# Nanobody variants against a Corynebacterium TDP-fucosamine acetyltransferase

The target is TDP-fucosamine acetyltransferase from Corynebacterium, possibly a single domain of it.

Target sequence: MTWPMELVKLSDGYVTLREPVVDDADDLTAAAQDEQSQKYTKVPADYTHEMAVEYLQARAADPDTVMWAIELAEEPGRYAGNLEIRLIAANSRTVGLAFTTAPWARRKGVMTHAVKLARDYAFAHGARRVEVSTQAGNTASRMLLQNLDFVLEGVMQGSREHKGQRVDEALFSVSAASNTIDEAGVTE

Starting nanobody, numbered sequentially along the chain: EVQLVESGGGLVQPGGSLRLSCAASGRTPSLYAMAWFRQAPGQEREFVAGIRLVFGKPLYADSVRGRFTNSRDNSKNTLYLQMNSLRAEDTAVYYCAASRPSWGSGATDPDDFDYWGQGTLVTVSS

A model of the two together, with the target as the first chain:
């Protein structure tokens, strides 16, 4: 597996995964005010622009993470969410995904397209296994993962505290195809 | 992986001073925050002092503000806690903690921290 994976622009004509820019901090701060964002992330109601800038800079400097900002092709320049590939275990060629959809980009298939691009990119760079953990009650994320061929590995009951409450986590994974010759045909 | 090793604990009289150190080692980590927490017998772990590493702004629990000073040596990746005017209620095991970047992570909630040291005992007693 090649690590770090190069931060290159990825696109399928509907969404683009691009390098985050400082101006994304404005939209990230606005997204933090959303009730659903606060429900499924650790984002507090008093999240500040300074905290958003600190987060983006720390992520850019993180040798174990490659992070993209997401934009819709029809709204170039507007932050629609972010997605990152995290190194889990280099010797087992395992990476994780973490992602957040901006409130104004929800229910448009944005994250389905972005996760597919990132999963396929990770496999193209030698990952054998891609993992995602999400709150077990986050039905939208779980449906997205199932639609992209992720398999539920299990639910860890009460495995995390979130804003004073114990929450269950669902672990999903997908493995690389075992033989690309079989996928492309032996004679080709 | 980050490994955290605390040192500098010990026995001290009320009004005295101690300096705790936390050395971070391991793979070159991108850390978001480092903090000190403490736990007295029969009590929950509580925040003492922390620092978000990008802008270096220190944070203090009200009970220690003005008496404790949090500082960092970037060249050695080491966090220090200078504890002055120590009181009996400061007696506890002191833990160093560090976090990776995560959207919404603060510097004061123990659940936001990914890496923990073994702890160093501070006893304030005559």
């Amino acid at each position: 597996m090649t690590w770090p994976m190069e931060l290159v622009k990825l696109s399928d004509g509907y969404v683009t995964l691009r390098e985050p820019v400082v101006d994304d901090a404005d939209d990230l701060t606005a997204a933090a005010q959303d009730e659903q964002s606060q429900k499924y992330t650790k984002v507090p109601a008093d999240y500040t622009h300074e905290m958003a800038v600190e987060y983006l800079q720390a992520r850019a400097a993180d040798p174990d993470t490659v992070m993209w900002a997401i934009e819709l092709a029809e709204e170039p320049g507007r932050y629609a969410g972010n997605l990152e590939i995290r190194l889990i275990a280099a010797n087992s060629r395992t990476v994780g995904l973490a992602f957040t959809t901006a409130p104004w980009a929800r229910r448009k298939g944005v994250m389905t397209h972005a996760v597919k691009l990132a999963r396929d990119y990770a496999f193209a760079h030698g990952a054998r296994r891609v993992e995602v953990s999400t709150q077990a009650g986050n039905t939208a994320s779980r449906m997205l993962l199932q639609n992209l061929d992720f398999v539920l590995e299990g639910v860890m009951q009460g495995s995390r505290e979130h804003k004073g409450q114990r929450v269950d986590e669902a672990l999903f994974s997908v493995s690389a195809a075992s033989n690309t010759i079989d996928e492309a045909g032996v004679t080709e | 992986e980050v490994q955290l090793v605390e040192s500098g604990g010990g026995l001290v009289q009320p009004g005295g001073s101690l300096r705790l150190s936390c050395a971070a080692s391991g793979r070159t980590p991108s850390l978001y925050a480092m903090a000190w927490f403490r736990q007295a017998p029969g009590q929950e772990r509580e925040f003492v002092a922390g620092i978000r590493l990008v802008f270096g702004k220190p944070l203090y629990a009200d009970s220690v503000r003005g008496r404790f000073t949090n500082s960092r040596d970037n060249s050695k990746n080491t966090l220090y806690l200078q504890m002055n005017s120590l009181r009996a209620e400061d007696t506890a095991v002191y833990y160093c903690a560090a976090s990776r970047p995560s959207w919404g992570s603060g510097a004061t909630d123990p659940d936001d921290f990914d890496y923990w040291g073994q702890g160093t005992l501070v006893t304030v007693s005559s």

Every structure and outcome here is a model's prediction of the interface, and none is a laboratory measurement.

## 1. Pro29→Leu, Tyr32→Asn, Trp103→Tyr

Pro29→Leu and Tyr32→Asn in CDR1, with Trp103→Tyr in CDR3, make the nanobody less likely to bind, by the model. In the starting template, binder Trp103 fills a largely hydrophobic pocket that includes target Leu28, Ala31, Ala32, Val43 and Tyr55, and hydrogen-bonds to target Tyr47. Binder Tyr32 rests against target Glu54, while Pro29 only grazes the target. The variant cannot be placed reliably, perhaps because both aromatic contacts are disturbed.

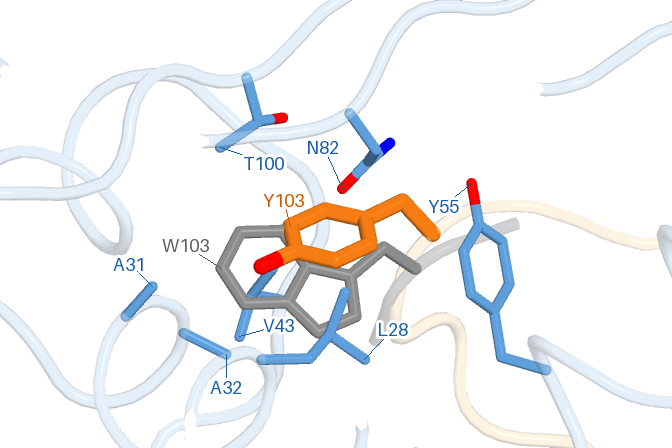
Trp103→Tyr near target Leu28, Val43 and Tyr55, with the old side chain in gray, the new one in orange and target residues in blue. Each close-up shows one of several predicted models, with close polar atoms joined by dashes; the text follows the consensus of the predictions, so the two can differ.

## 2. Pro101→Ala, Trp103→Phe

The predicted effect of Pro101→Ala and Trp103→Phe, both in CDR3, is positive. Binder Ala101 gives up target Ala58 but keeps target Tyr55 and the backbone hydrogen bond to Arg59. Phe103 makes no hydrogen bond, yet still meets target Leu28, Ala31, Ala32, Tyr55 and Thr100, so a nonpolar ring seems sufficient. Binder Arg52 gains a salt bridge to target Glu50, which may offset the lost contacts. This variant becomes the template.

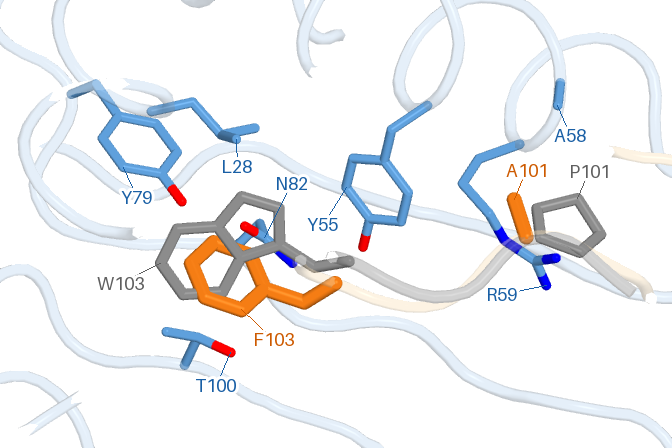
Trp103→Phe and Pro101→Ala beside target Leu28, Tyr55, Ala58 and Arg59.

## 3. Phe103→Pro, Ser105→Asn, Asp111→Glu

With Phe103→Pro, Ser105→Asn and Asp111→Glu in CDR3, the model finds binding much less likely and offers no dependable pose. Binder Ser105 and Asp111 only brush the target in the template, making position 103 the main suspect: proline cannot reach into the pocket as phenylalanine does, and it constrains the backbone.

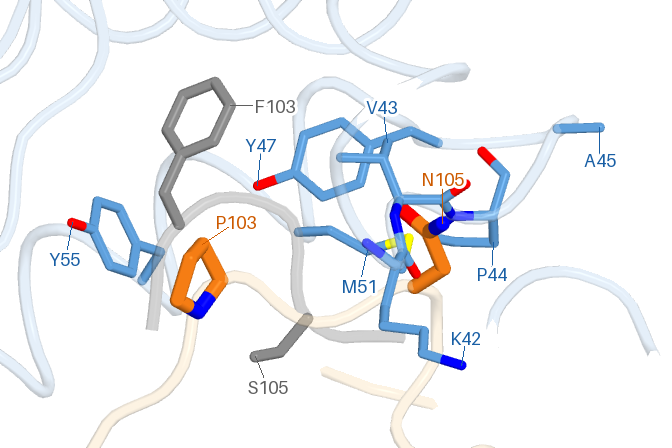
Phe103→Pro and Ser105→Asn, overlaid on the template's pose near target Val43, Tyr47 and Tyr55.

## 4. Pro58→Lys, Ala101→Pro, Gly106→Ser

Combining Pro58→Lys in CDR2 with Ala101→Pro and Gly106→Ser in CDR3 has a positive predicted effect. The restored binder Pro101 regains target Ala58, and Ser106 settles against target Pro44, which glycine only skimmed. Binder position 58 has no lasting contact either way, and neighboring Lys57 loses its salt bridge to target Glu50. Closer CDR3 packing may explain the gain. All three mutations enter the template.

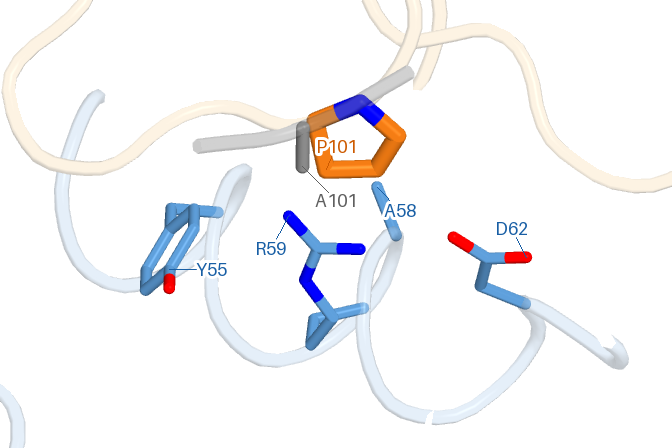
Ala101→Pro beside target Tyr55, Ala58, Arg59 and Asp62.

## 5. Ala107→Gly, Phe113→Met

The CDR3 pair Ala107→Gly and Phe113→Met is more likely to bind, by the model. Neither position touches the target steadily before or after, so contacts do not explain the result, though a change in the loop's preferred shape could. Both are carried forward.

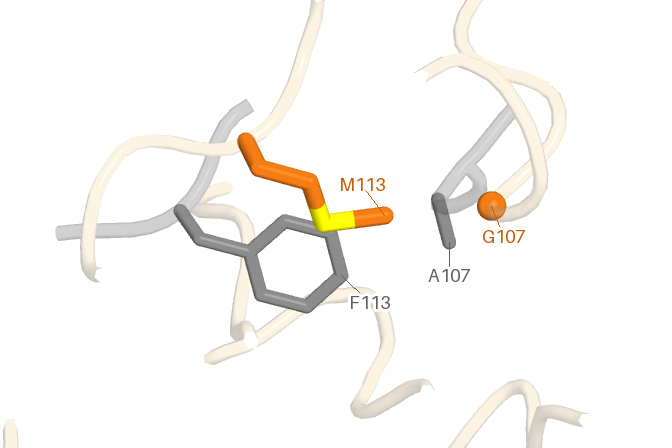
Ala107→Gly and Phe113→Met, with no target residue close enough to draw.

## 6. Pro101→Ser, Ser105→Pro

Pro101→Ser and Ser105→Pro have a strongly negative predicted effect, leaving the pose uncertain. In the template, binder Pro101 lies against target Tyr55, Ala58 and Arg59, while Ser105 just reaches target Tyr47. Alanine was tolerated at 101, so losing the ring alone is an unlikely cause. Serine's polarity may suit that surface poorly, or the new proline may distort CDR3.

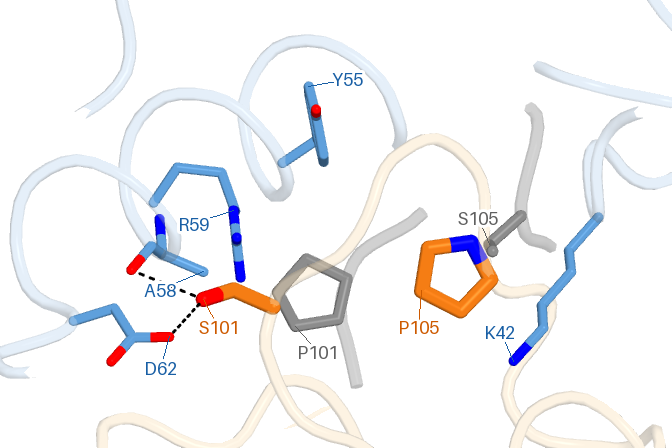
Pro101→Ser and Ser105→Pro with target Lys42, Tyr55, Ala58 and Arg59.

## 7. Leu31→Lys

On its own, Leu31→Lys in CDR1 makes predicted binding far less likely. Binder Leu31 has only a glancing contact with target Ala58, too little to explain why the variant cannot be placed reliably. Leucine may support the nanobody's own loops, or a charge may be unwelcome here.

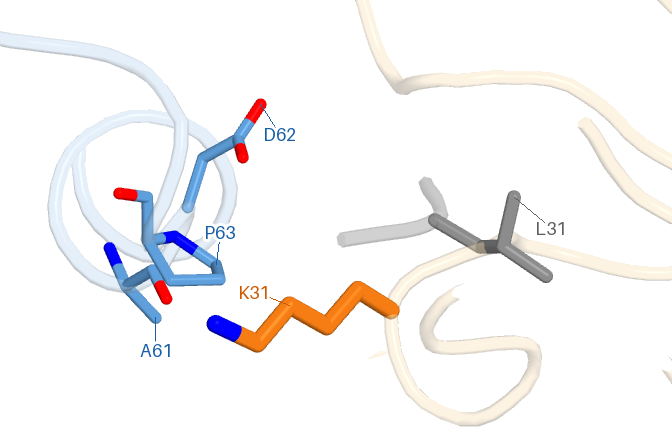
Leu31→Lys, overlaid on the template's pose near target Ala61, Asp62 and Pro63.

## 8. Arg27→Asn, Ser30→Lys, Phe103→His

The predicted effect is strongly negative for Arg27→Asn and Ser30→Lys in CDR1 together with Phe103→His. Binder Asn27 loses arginine's salt bridge to target Asp64. Lys30 meets target Ala61, whereas serine met Asp62 and hydrogen-bonded to the Ala58 backbone. The more polar His103 keeps target Leu28 but trades Ala31, Ala32 and Thr100 for Val43 and Tyr55. Binder Tyr32, Arg52 and Ser106 also lose contacts, suggesting a broadly unsettled interface.

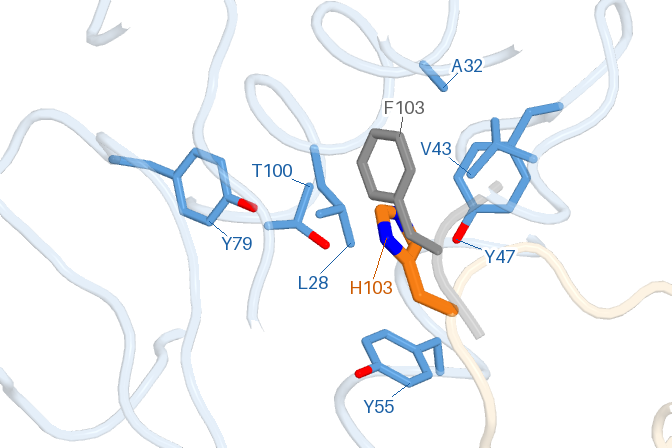
Phe103→His among target Leu28, Ala32, Val43, Tyr55 and Thr100.

## 9. Arg27→Tyr, Phe55→Arg, Ser106→Asp

A variant carrying Arg27→Tyr, Phe55→Arg and Ser106→Asp is much less likely to bind, by the model, and has no trustworthy pose. Tyrosine cannot replace binder Arg27's salt bridge to target Asp64. In CDR2, Phe55 lies across target Glu50, Val53 and Glu54, where arginine might seem a good charge match. Asp106 brings a charge to the position that meets nonpolar target Pro44. Their separate effects are unknown.

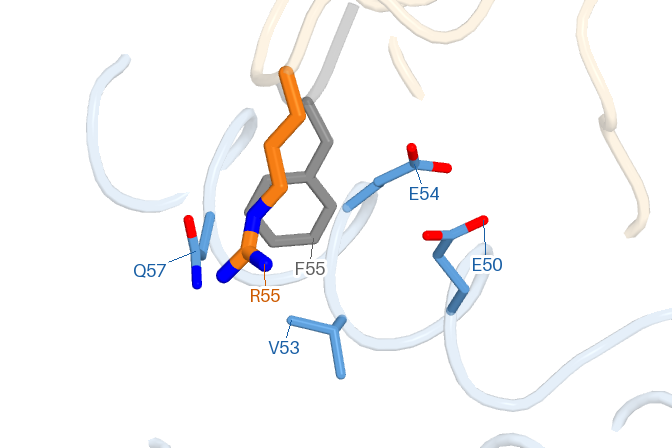
Phe55→Arg, overlaid on the template's pose beside target Glu50, Val53, Glu54 and Gln57.

## 10. Ser102→Gly

Ser102→Gly in CDR3 is predicted to be about neutral. Both residues sit at the fringe of target Tyr55 and Arg59, so the serine hydroxyl appears to contribute little. The template keeps Ser102.

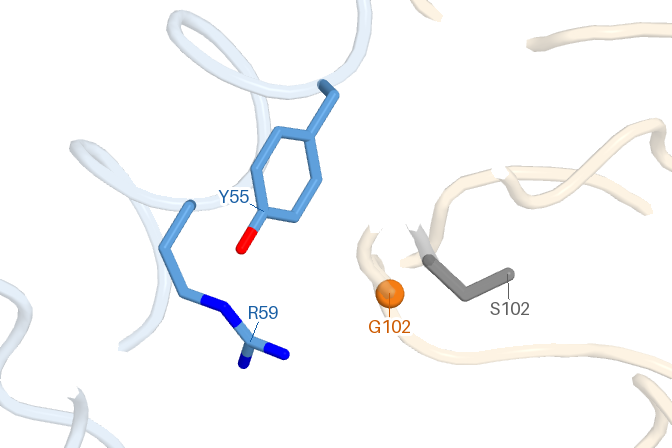
Ser102→Gly near target Tyr55 and Arg59.

## 11. Ser102→Val, Asp109→Trp

Ser102→Val with Asp109→Trp, both in CDR3, has a negative predicted effect. Valine gets no better grip on target Tyr55 and Arg59, and tryptophan loses aspartate's faint contact with target Lys42. Binder Arg100 is no longer near the like-charged target Arg59, but also loses its salt bridge to target Asp62. The added bulk may shift the loop without buying any packing.

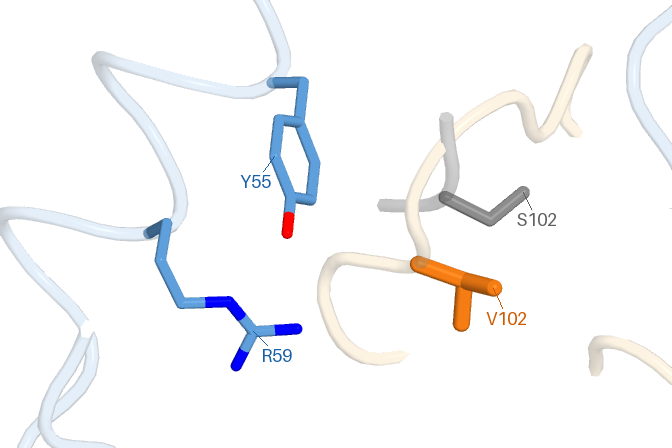
Ser102→Val near target Tyr55 and Arg59.

## 12. Arg52→Asn, Phe55→Tyr, Pro101→Asp

Under Arg52→Asn, Phe55→Tyr and Pro101→Asp, modelled binding becomes far less likely, and no reliable pose emerges. In CDR2, binder Arg52 pairs with both target Glu50 and Glu54, which short, neutral asparagine cannot do. Asp101 puts a charge where proline meets target Tyr55 and Ala58. Either change looks more disruptive than the hydroxyl added to binder Phe55, though none is tested alone.

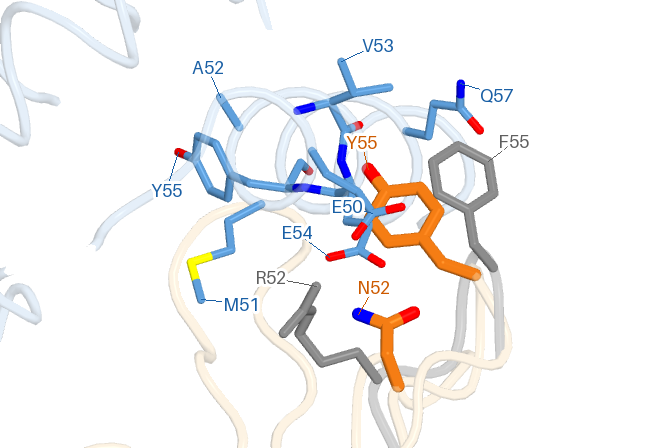
Phe55→Tyr and Arg52→Asn, overlaid on the template's pose beside target Glu50, Met51, Val53 and Glu54.

## 13. Thr108→Leu

The single CDR3 mutation Thr108→Leu has a positive predicted effect. Neither residue contacts the target steadily, so the benefit is probably indirect. Binder Ser106 moves from target Pro44 to Met51, and binder Tyr32 gains a hydrogen bond to the Met51 backbone, consistent with a small repositioning of the loops. Leu108 joins the template.

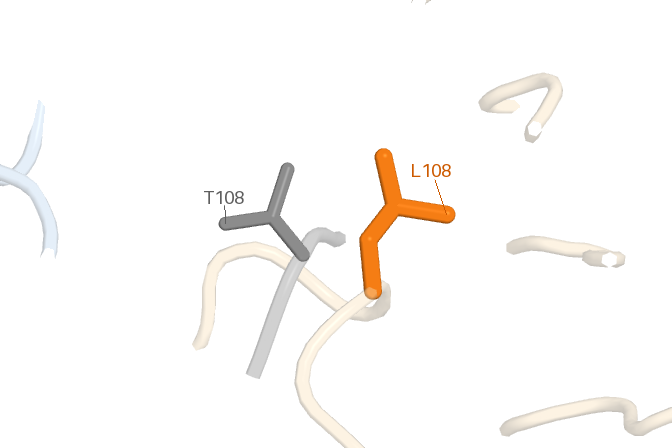
Thr108→Leu, with no target residue close enough to draw.

## 14. Ser30→Thr, Pro101→Val

Ser30→Thr and Pro101→Val leave the nanobody much less likely to bind, by the model. Binder Thr30 still meets target Asp62. Val101 keeps proline's packing partners but loses the backbone hydrogen bond to target Arg59, perhaps because branching alters the loop. Binder Tyr32 gains target Ala58, while Phe55 loses target Glu50 and Asp111 loses its hydrogen bond to the target Lys163 backbone. These shifts only partly explain so large a drop.

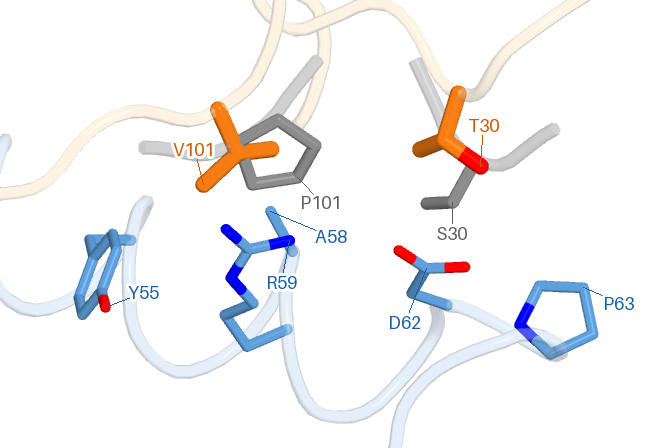
Pro101→Val and Ser30→Thr beside target Tyr55, Ala58, Arg59 and Asp62.

## 15. Arg27→Asp, Ser106→Val, Asp111→Lys

Together, Arg27→Asp, Ser106→Val and Asp111→Lys have a strongly negative predicted effect. Binder Asp27 turns the salt bridge with target Asp64 into an encounter between like charges, a plausible cause. Val106 stays against target Met51, but Lys111 loses aspartate's contacts with target His162 and Lys163. Binder Tyr32 exchanges its hydrogen bond to target Met51 for packing against Ala58.

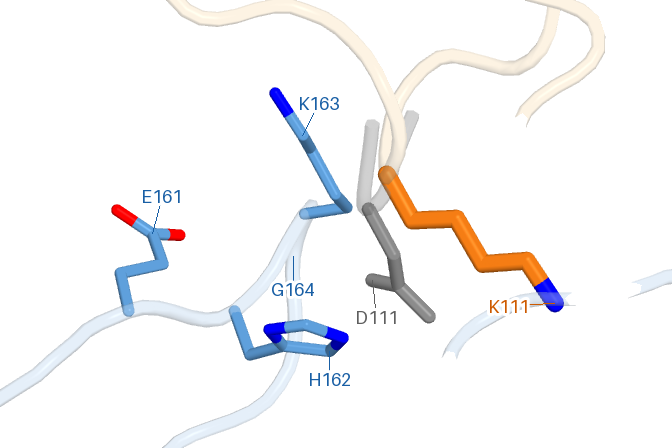
Asp111→Lys near target Glu161, His162, Lys163 and Gly164.

## 16. Tyr32→Leu, Phe55→Ala, Asp111→Ser

By the model, Tyr32→Leu, Phe55→Ala and Asp111→Ser leave the chance of binding about unchanged. Binder Leu32 keeps target Glu54 without tyrosine's hydrogen bond. Ala55 also keeps Glu54, dropping target Glu50, Val53 and Gln57, and Ser111 has no persistent contact. Unless the mutations compensate for one another, the lost interactions are dispensable. The template is retained.

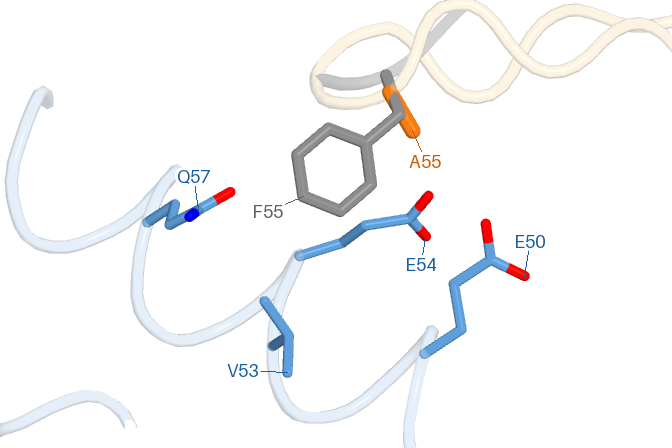
Phe55→Ala beside target Glu50, Val53, Glu54 and Gln57.

## 17. Pro101→Lys, Ser102→Ala, Gly104→Glu

The CDR3 set Pro101→Lys, Ser102→Ala and Gly104→Glu is far less likely to bind in the prediction, with no settled pose. Lysine replaces binder Pro101 next to positively charged target Arg59. Glutamate adds bulk and charge where Gly104 skims target Ala32 and Tyr47. Either could dislodge Phe103, and both seem likelier causes than the mild change at 102.

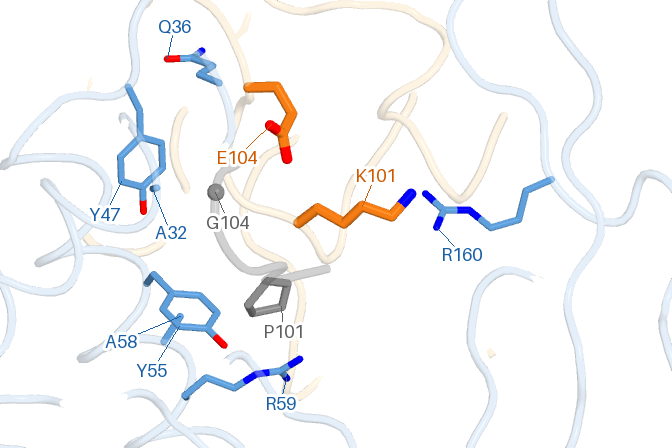
Gly104→Glu and Pro101→Lys, overlaid on the template's pose near target Ala32, Tyr47, Tyr55 and Arg59.

## 18. Tyr32→Phe, Leu53→Phe, Phe103→Trp

For Tyr32→Phe, Leu53→Phe and Phe103→Trp, the predicted effect is positive. Binder Phe32 gives up the hydrogen bond to target Met51 but packs against target Glu54 and Ala58. CDR2 position 53 remains without steady contact. Trp103 keeps phenylalanine's partners, adds target Val43 and hydrogen-bonds to target Tyr79, rather than Tyr47 as at the start. Fuller packing may underlie the gain, and all three mutations are kept.

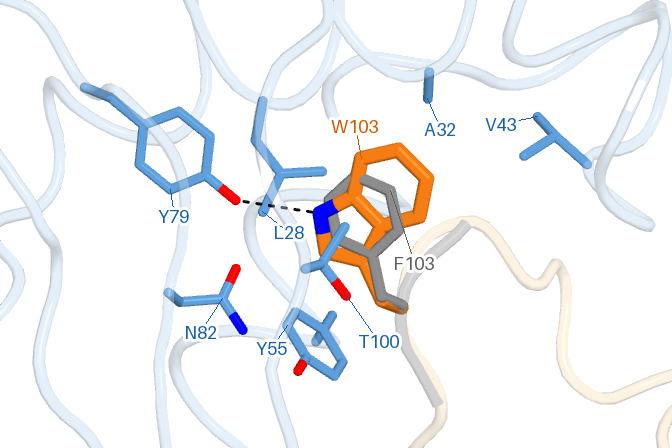
Phe103→Trp among target Leu28, Ala32, Val43, Tyr55, Tyr79 and Thr100.

## What the predictions favor

Variant 18 is the best design overall, with a confidently modelled interface, and is predicted to be far more likely to bind than the starting nanobody. It carries Tyr32→Phe, Leu53→Phe, Pro58→Lys, Gly106→Ser, Ala107→Gly, Thr108→Leu and Phe113→Met.

Final sequence: EVQLVESGGGLVQPGGSLRLSCAASGRTPSLFAMAWFRQAPGQEREFVAGIRFVFGKKLYADSVRGRFTNSRDNSKNTLYLQMNSLRAEDTAVYYCAASRPSWGSSGLDPDDMDYWGQGTLVTVSS

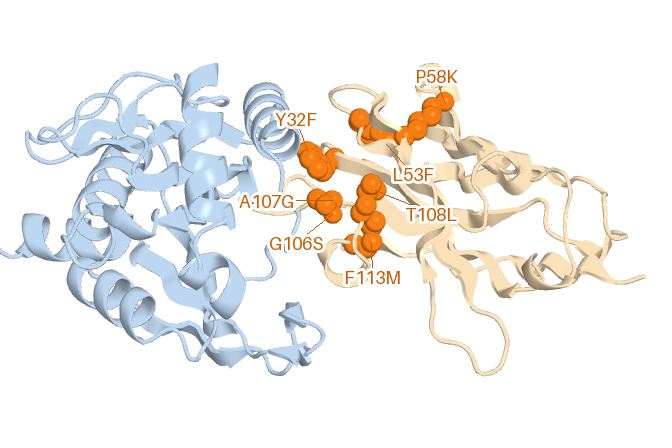
The final complex, with the target in pale blue, the binder in pale orange and side chains that differ from the start as orange spheres.

The predictions favor tryptophan or phenylalanine at binder 103, filling the pocket around target Leu28, Ala31, Ala32 and Tyr55. Binder 101 suits proline or alanine against target Tyr55 and Arg59. Arginine at binder 52 complements target Glu50 and Glu54, with binder Lys57 also pairing with Glu50 in the final design. Binder Phe32, Val54 and Phe55 pack around target Glu54, although positions 32 and 55 tolerate smaller nonpolar residues. Serine suits binder 30 against target Asp62 and binder 106 against target Met51. Changes at binder 107, 108 and 113 accompany predicted gains without touching the target steadily, so loop shape probably matters too.

The clearest mutation to avoid is binder Leu31→Lys, which is unfavorable on its own. Evidence from combined mutations also argues against replacing binder Arg27 or Arg52, against tyrosine, histidine or proline at 103, against polar or branched residues at 101, and against charges at 104 or 106.